# Substitutions in an antibody Fv against a UrcA family protein

The target is a UrcA family protein from Alphaproteobacteria: MAHKIAPAAVLAALCACPSMAQQPQRAELVRVERGVESAFFSDTSEARRELAAKVEMAARMACADSWTPRTTIYESIDYQVDWSEGDRAHPDKRKAIARNISVRCRL

The starting Fv, numbered sequentially along each chain: VH: QVQLVQSGAEVKKPGASVKVSCKAFGYTFTKHWIHWVRQAPGQGLEWVGWINPKSGETNYAQKFQGRVTMTRDTSISTAYMELSRLRSDDTAVYYCARDLYNVGVLDIWGQGTMVTVSS VL: DIQMTQSPSSVSASVGDRVTIACRASESIGFYLNWYQQRPGKAPQLLIYAAFLHGSGVPSRFSGSGSGTDFTLTINSLQPEDFATYYCQQTKSQRLTFGGGTKLEIK

Folding the sequences together gives this model.
């Protein structure tokens, strides 16, 4: 299952002023090199919520780029959700796994 | 097969300088900052500084200011750390480490270079 | 510079035990806290980043928690290969600082 956060995009018109957001918004596509997983939960809604929070943090880290201060540092995050069954320590529980995490970072 | 490979051990006298190299393999060298971290025998980790390989910009820990110089050669994917006016308490293993996101997450470390300073 | 204080400085435990290691920052660092494992004679390895995200290949028995000034690393079901020294490190500042380390000895 994929998550998308729609960007707030504005088409730049021809403008001679260089100081504003008159330039087209540029974004860099970055892959999160490591998978992100939830803990084991009986309630799959809890697993999804924890996964989403972890994916957002991983995206913020991936887009942080040299401690550059920004209000929003990514436009969108795309990933697939897979599930893993419980092990001996976690019978009847499942964990959510985020795969193929792609982040469109605001430059 | 991302890795950092460092130059070999060095033995130096007080007052000399040492230059340690760190060659990057398996990734785009200019996209990731390189940090240098040292560890005196039996002691903890001490951050020395970082270099941005793309721009050459550096930032050094205060105690090394004026004695350390970090450089790089992008044509051979290699970072360098030079420490001058060596003294016995500079004896340590010096590590280079890759910054995964350029915000201080050190995901790949070199094997370390022992620098011994003795009379 | 932000000071990082680890406790305990050493701990002795048996295989199968649960071990908790604490790290405290001298000011709030949000989630910008990493954990490293250093086995004897080896370079450190990234274990946890952003307080709770796993580094590559890190077993699920390791977990990180906390935010602000107080952080913990937990090892569930201690294994013989977990004999190592553990370091926390803040990255809120471009001037990184490490905790003093916690040496974990297996009984």
């Amino acid at each position: 299952m994929a998550h998308k956060i729609a960007p707030a995009a504005v088409l730049a018109a021809l403008c001679a002023c260089p100081s504003m957001a008159q330039q087209p918004q540029r974004a860099e596509l970055v892959r999160v090199e490591r998978g992100v997983e939830s803990a084991f939960f009986s309630d799959t809604s809890e697993a999804r919520r924890e996964l989403a929070a972890k994916v957002e943090m991983a995206a913020r880290m991936a887009c942080a780029d040299s401690w550059t201060p920004r209000t929003t540092i990514y436009e969108s995050i795309d990933y697939q959700v897979d599930w893993s069954e419980g092990d001996r320590a976690h019978p009847d529980k499942r964990k959510a796994i985020a795969r193929n995490i792609s982040v469109r970072c605001r430059l | 097969q991302v890795q950092l490979v460092q130059s070999g051990a060095e033995v130096k006298k007080p007052g000399a300088s040492v230059k340690v190299s760190c060659k990057a393999f398996g990734y785009t060298f200019t996209k990731h900052w390189i940090h240098w971290v040292r560890q005196a025998p039996g002691q903890g980790l001490e951050w020395v500084g970082w270099i941005n390989p793309k721009s050459g910009e550096t930032n050094y820990a205060q105690k090394f200011q004026g004695r350390v110089t970090m450089t790089r050669d992008t044509s051979i994917s290699t970072a360098y750390m030079e420490l001058s006016r060596l003294r016995s308490d500079d004896t340590a293993v010096y590590y280079c480490a890759r910054d995964l996101y350029n915000v201080g997450v050190l995901d790949i470390w070199g094997q370390g270079t022992m620098v011994t300073v003795s009379s | 510079d932000i000071q990082m204080t680890q406790s305990p400085s050493s701990v002795s435990a048996s295989v199968g035990d649960r071990v908790t290691i604490a790290c405290r920052a001298s000011e709030s660092i949000g989630f910008y806290l990493n954990w490293y494992q250093q086995r004897p004679g080896k370079a450190p390895q990234l274990l946890i980043y952003a307080a709770f995200l796993h580094g590559s290949g890190v077993p699920s028995r390791f977990s990180g928690s906390g935010s602000g000034t107080d952080f913990t690393l937990t090892i569930n079901s201690l294994q013989p290969e977990d004999f190592a020294t553990y370091y926390c490190q803040q990255t809120k500042s471009q001037r990184l600082t490490f905790g003093g380390g916690t040496k974990l000895e297996i009984k």

Every structure and binding outcome here comes from computation, and nothing has been measured.

## Light CDR-L2 and the base of heavy CDR-H3

Should I prioritize light F52W when choosing which binders to make?

There is no particular reason to, as predicted binding is about the same. In CDR-L2, light F52 rests against K54 and M57 on a target helix. Tryptophan keeps K54 but trades M57 for A53, while light F31 picks up target M61. These changes may offset one another, and the starting design remains the baseline.

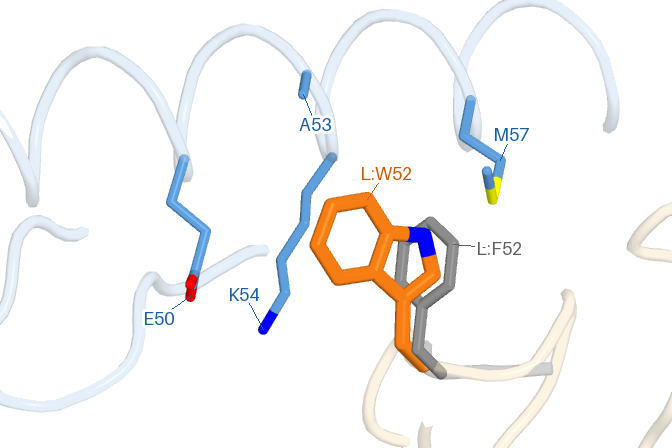
Light F52W beside target E50, A53, K54 and M57, with the old side chain gray, the new one orange and target residues blue. Each close-up shows one of several predicted models, with close polar atoms joined by dashes; a bond that most other predictions lack is treated as absent in the text.

What is the call on heavy R98K: keep, cut or indifferent?

Indifferent, since modelled binding is flat. Heavy R98, at the base of CDR-H3, forms a salt bridge with target E33. Lysine retains the positive charge but finds no lasting partner on the target, which suggests that the bridge contributes little. The baseline keeps arginine.

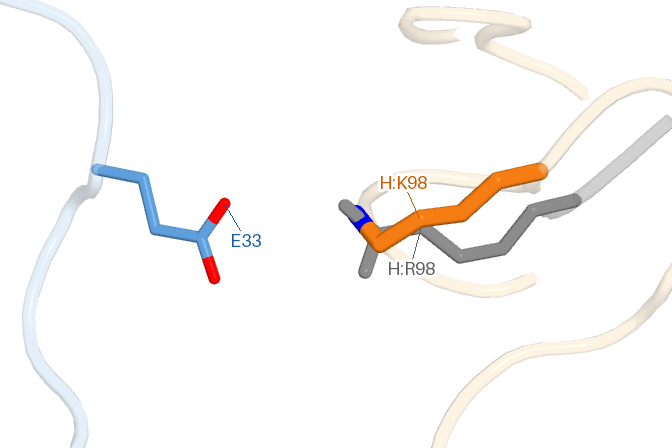
Heavy R98K with target E33.

If you tried light F52P, what would you anticipate?

Essentially no change in predicted binding. Proline's small, nonpolar ring touches target K54 and M57 just as phenylalanine does, so an aromatic side chain appears unnecessary in this pose. The baseline stays as it is.

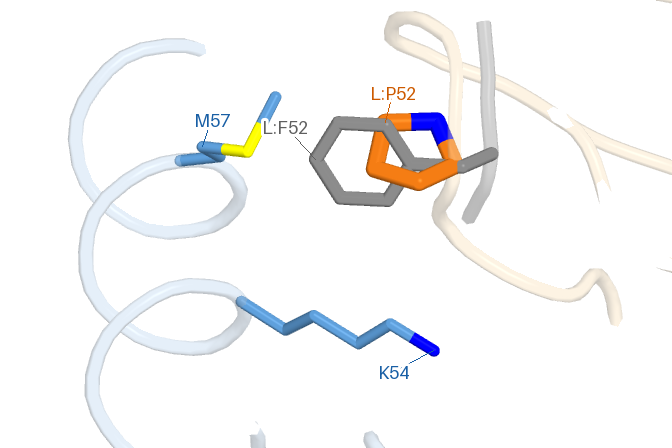
Light F52P with target K54 and M57.

## The loops around target W67

Relative to the baseline, would light S93Y be expected to raise or lower binding?

Neither, according to the prediction. Light S93 in CDR-L3 only grazes W67 in a target loop, and the much larger tyrosine does no more. Light K92 loses its backbone hydrogen bond to W67, while heavy D107 no longer sits near the similarly negative target E33. A lost bond and an eased repulsion may cancel, and the substitution is left behind.

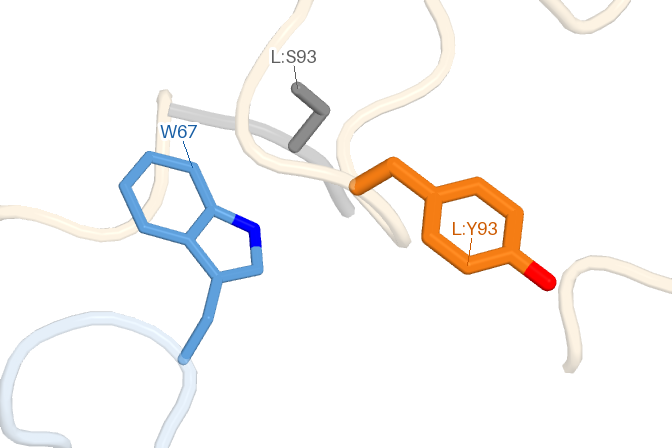
Light S93Y with target W67.

Does heavy W33S deserve priority?

Not especially, because computed binding hardly moves. Heavy W33 in CDR-H1 lies against target S66 and W67. Serine still touches W67 and adds a hydrogen bond to it. Heavy N52 and P53 also reach W67, and heavy N102 gains a backbone hydrogen bond to S66.

In exchange, target W67 loses its packing with heavy V103 and its hydrogen bonds to the backbone of light T91 and K92. One way of holding W67 seems to replace another of similar worth, and the baseline retains heavy W33.

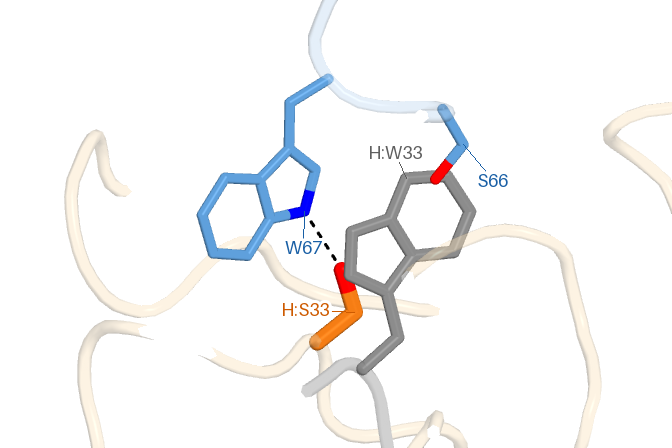
Heavy W33S with target S66 and W67.

## Light CDR-L2 and CDR-L3

Is light F52Y one to keep, cut or treat with indifference?

Cut it, as predicted binding worsens. Phenylalanine contacts target K54 and M57, but the tyrosine candidate cannot be placed reliably on the target. The added hydroxyl may be hard to accommodate, though there are no dependable contacts to confirm that.

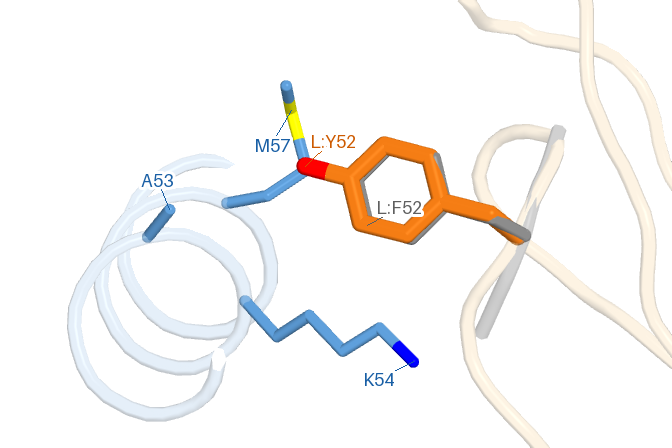
Light F52Y with target A53, K54 and M57.

What outcome would you anticipate from light H54Y?

An improvement in predicted binding. Light H54 in CDR-L2 scarcely reaches R34 in a target loop, whereas tyrosine packs against it. An aromatic ring is a good partner for arginine's flat, charged end, and tyrosine extends farther than histidine.

The pose also shifts, bringing heavy W50 onto target W67, heavy V103 onto target S66 and light Y32 onto target M57. The salt bridges from heavy R98 to target E33 and from heavy D107 to target R34 disappear, along with the close approach of D107 to E33. The benefit may therefore come from the whole rearrangement. Light H54Y enters the baseline.

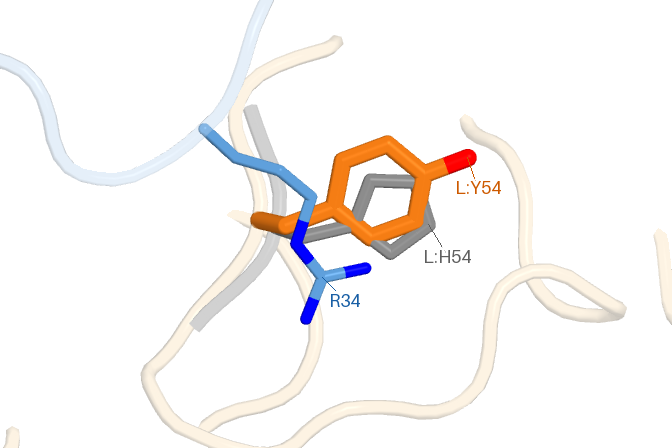
Light H54Y with target R34, the old binder overlaid on the new pose.

Would light T91G be expected to raise or lower binding from this baseline?

It would most likely raise it, the prediction says. Both residues at this CDR-L3 position hydrogen-bond to target W67 through the backbone, so the contacts do not explain the gain. Glycine may relieve crowding or let the loop bend more comfortably. The baseline becomes light H54Y + light T91G.

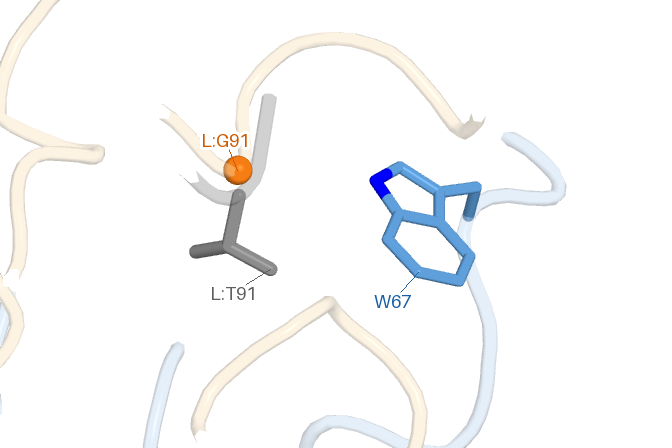
Light T91G with target W67.

## Along the target helix

Should heavy Y101E move up the list of binders to make?

There is no clear reason, since predicted binding stays level. Heavy Y101 in CDR-H3 covers target M61 and A62 at the end of the helix. Glutamate instead touches A64 in the adjoining loop, and heavy V103 loses contact with target W67. The position seems to tolerate a charge without profiting from it, so the baseline is unchanged.

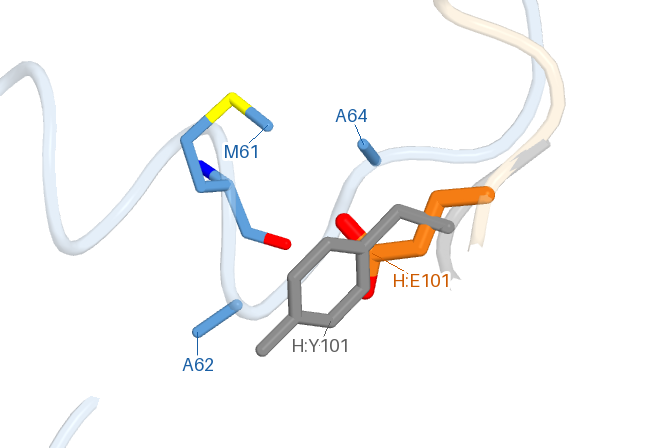
Heavy Y101E with target M61, A62 and A64.

Keep, cut or indifferent: where does light L53I fall?

Cut, because modelled binding weakens. In the baseline, light L53 in CDR-L2 touches both A58 and M61 on the target helix, while isoleucine reaches only A58. Isoleucine is the same size but branches closer to the backbone, so shape probably accounts for the lost M61 contact and the decline.

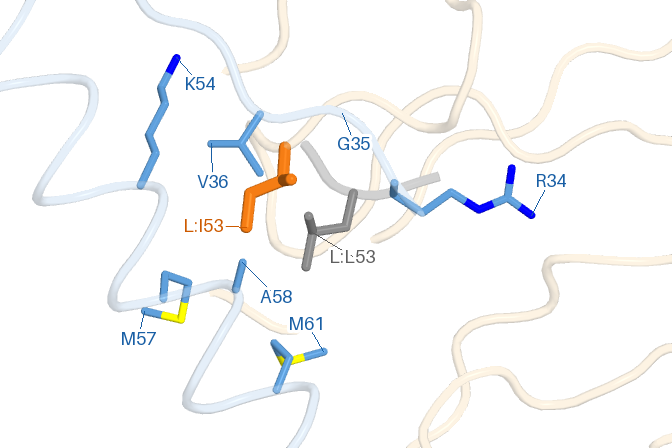
Light L53I with nearby target residues, including K54, M57, A58 and M61.

If you tried light A50Y, what would happen to binding?

A large decline is predicted. The methyl group of light A50 in CDR-L2 sits against target M57 and M61, and with tyrosine no trustworthy arrangement of the complex emerges. A plausible reading is that this close fit leaves no room for a ring. Alanine stays.

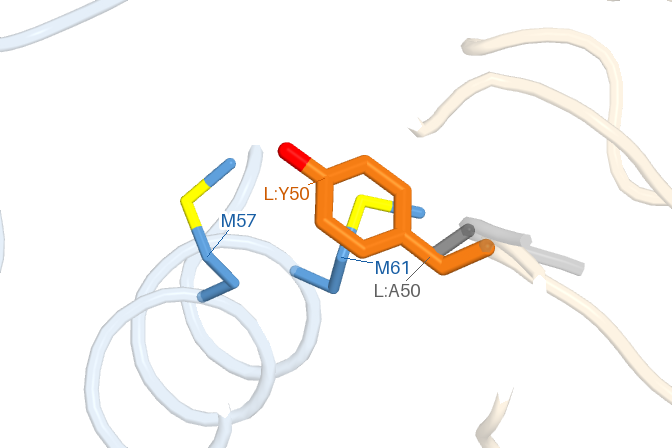
Light A50Y with target M57 and M61.

Compared with the baseline, is light F52L likely to raise or lower binding?

It is predicted to lower it, by a wide margin. Leucine retains phenylalanine's contacts with target K54 and M57, but the binder changes position. Heavy L100 meets target E33, heavy D107 gains a backbone hydrogen bond to target R34, and light L53 reaches target K54.

Meanwhile, heavy V103 leaves target S66, light Y32 leaves target M57 and light Y49 leaves target M61. Phenylalanine may help hold the pose that supports this packing, and it remains in the baseline.

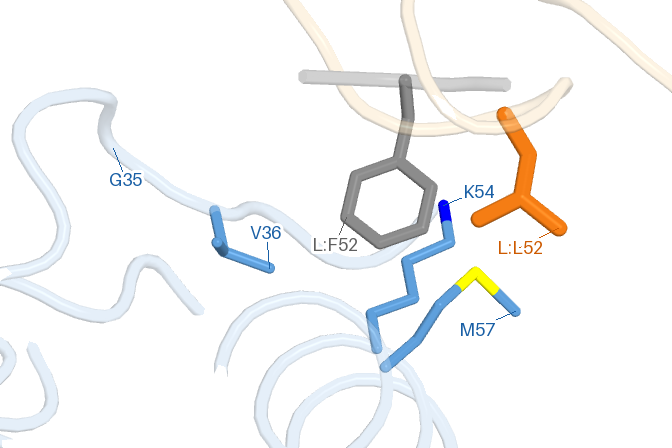
Light F52L with target G35, V36, K54 and M57.

Should I prioritize light F52W on top of light H54Y + light T91G?

No, deprioritize it, as predicted binding falls sharply. Tryptophan touches target K54 and M57 as phenylalanine does, but the pose moves. Light L53 exchanges target M61 for K54 and M57, light Y32 loses target M57, and light Y54 comes away from target R34.

The same substitution is neutral in the starting design, which suggests that the present pose demands a more exact fit here. Light F52 is retained.

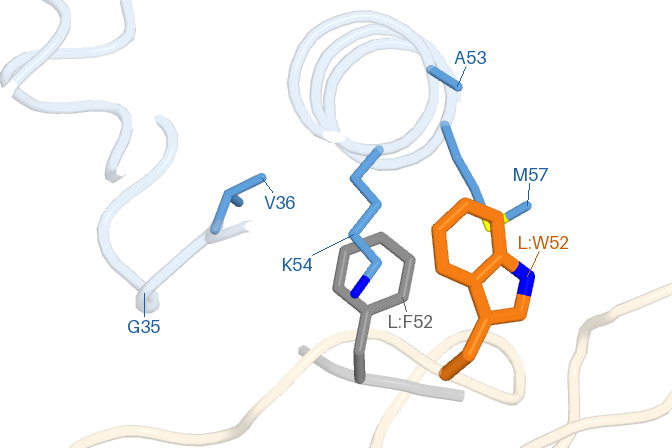
Light F52W with target G35, V36, A53, K54 and M57.

## Heavy CDR-H3 and light CDR-L1

What is your call on heavy Y101H: keep, cut or indifferent?

Keep, since computed binding improves. Tyrosine lies against target M61 and A62. Histidine packs with M61 and A64 and also hydrogen-bonds to the M61 backbone. Glutamate reaches A64 too without any gain, so the advantage probably comes from holding M61 through both packing and a hydrogen bond. Heavy Y101H joins the baseline.

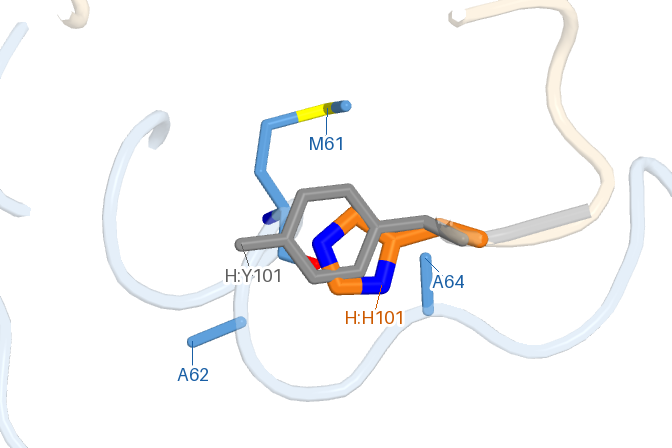
Heavy Y101H with target M61, A62 and A64.

What would you expect if you tried light Y32Q?

A steep decline in predicted binding. Light Y32 in CDR-L1 leans on target M57, whereas glutamine makes no consistent contact. Light A50 loses M57 as well, and a new hydrogen bond from heavy H101 to the backbone of target A64 does not compensate. Methionine likely suits a broad aromatic face better than a flexible polar amide, so tyrosine stays.

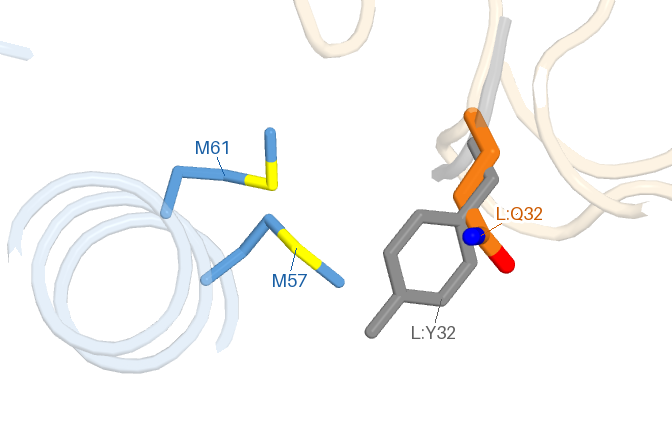
Light Y32Q with target M57 and M61.

## The whole interface

The best candidate is light H54Y + light T91G + heavy Y101H. It is predicted to bind far better than the starting design, with moderate confidence in the modelled interface.

Its sequence: VH: QVQLVQSGAEVKKPGASVKVSCKAFGYTFTKHWIHWVRQAPGQGLEWVGWINPKSGETNYAQKFQGRVTMTRDTSISTAYMELSRLRSDDTAVYYCARDLHNVGVLDIWGQGTMVTVSS VL: DIQMTQSPSSVSASVGDRVTIACRASESIGFYLNWYQQRPGKAPQLLIYAAFLYGSGVPSRFSGSGSGTDFTLTINSLQPEDFATYYCQQGKSQRLTFGGGTKLEIK

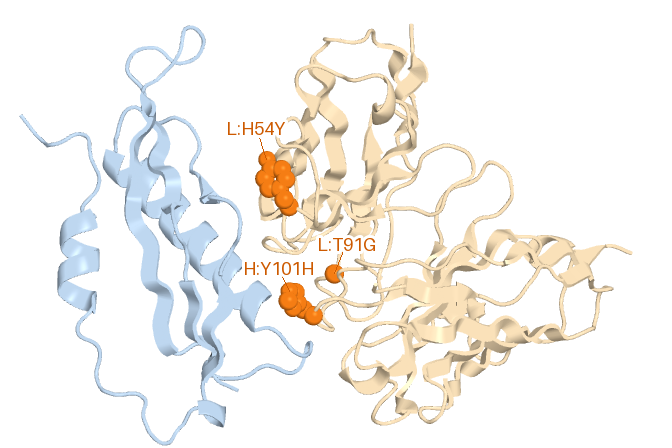
The final complex, with the target pale blue, the binder pale orange and the side chains that differ from the start as orange spheres.

What does this target want from a binder?

The predictions favor close nonpolar packing around M57 and M61 on the target helix. Light F31, Y32, Y49 and F52 supply aromatic rings, light A50 a small side chain and light L53 a leucine that spans target A58 and M61. At heavy position 101, they favor histidine, which adds a hydrogen bond to the target backbone.

In the target's loops, R34 is best met by light Y54, alongside a backbone hydrogen bond from light V58. Target W67 is held by heavy W33 and V103 and light Q94 and L96, with glycine preferred over threonine for the backbone hydrogen bond at light position 91. The starting salt bridges appear dispensable.

In this pose, the predictions argue against a bulky ring at light position 50, isoleucine at 53, glutamine at 32, and leucine or tryptophan at 52. Tyrosine at light position 52 also fares worse in the starting design. A substitution tolerated in one pose needs checking again once the pose shifts.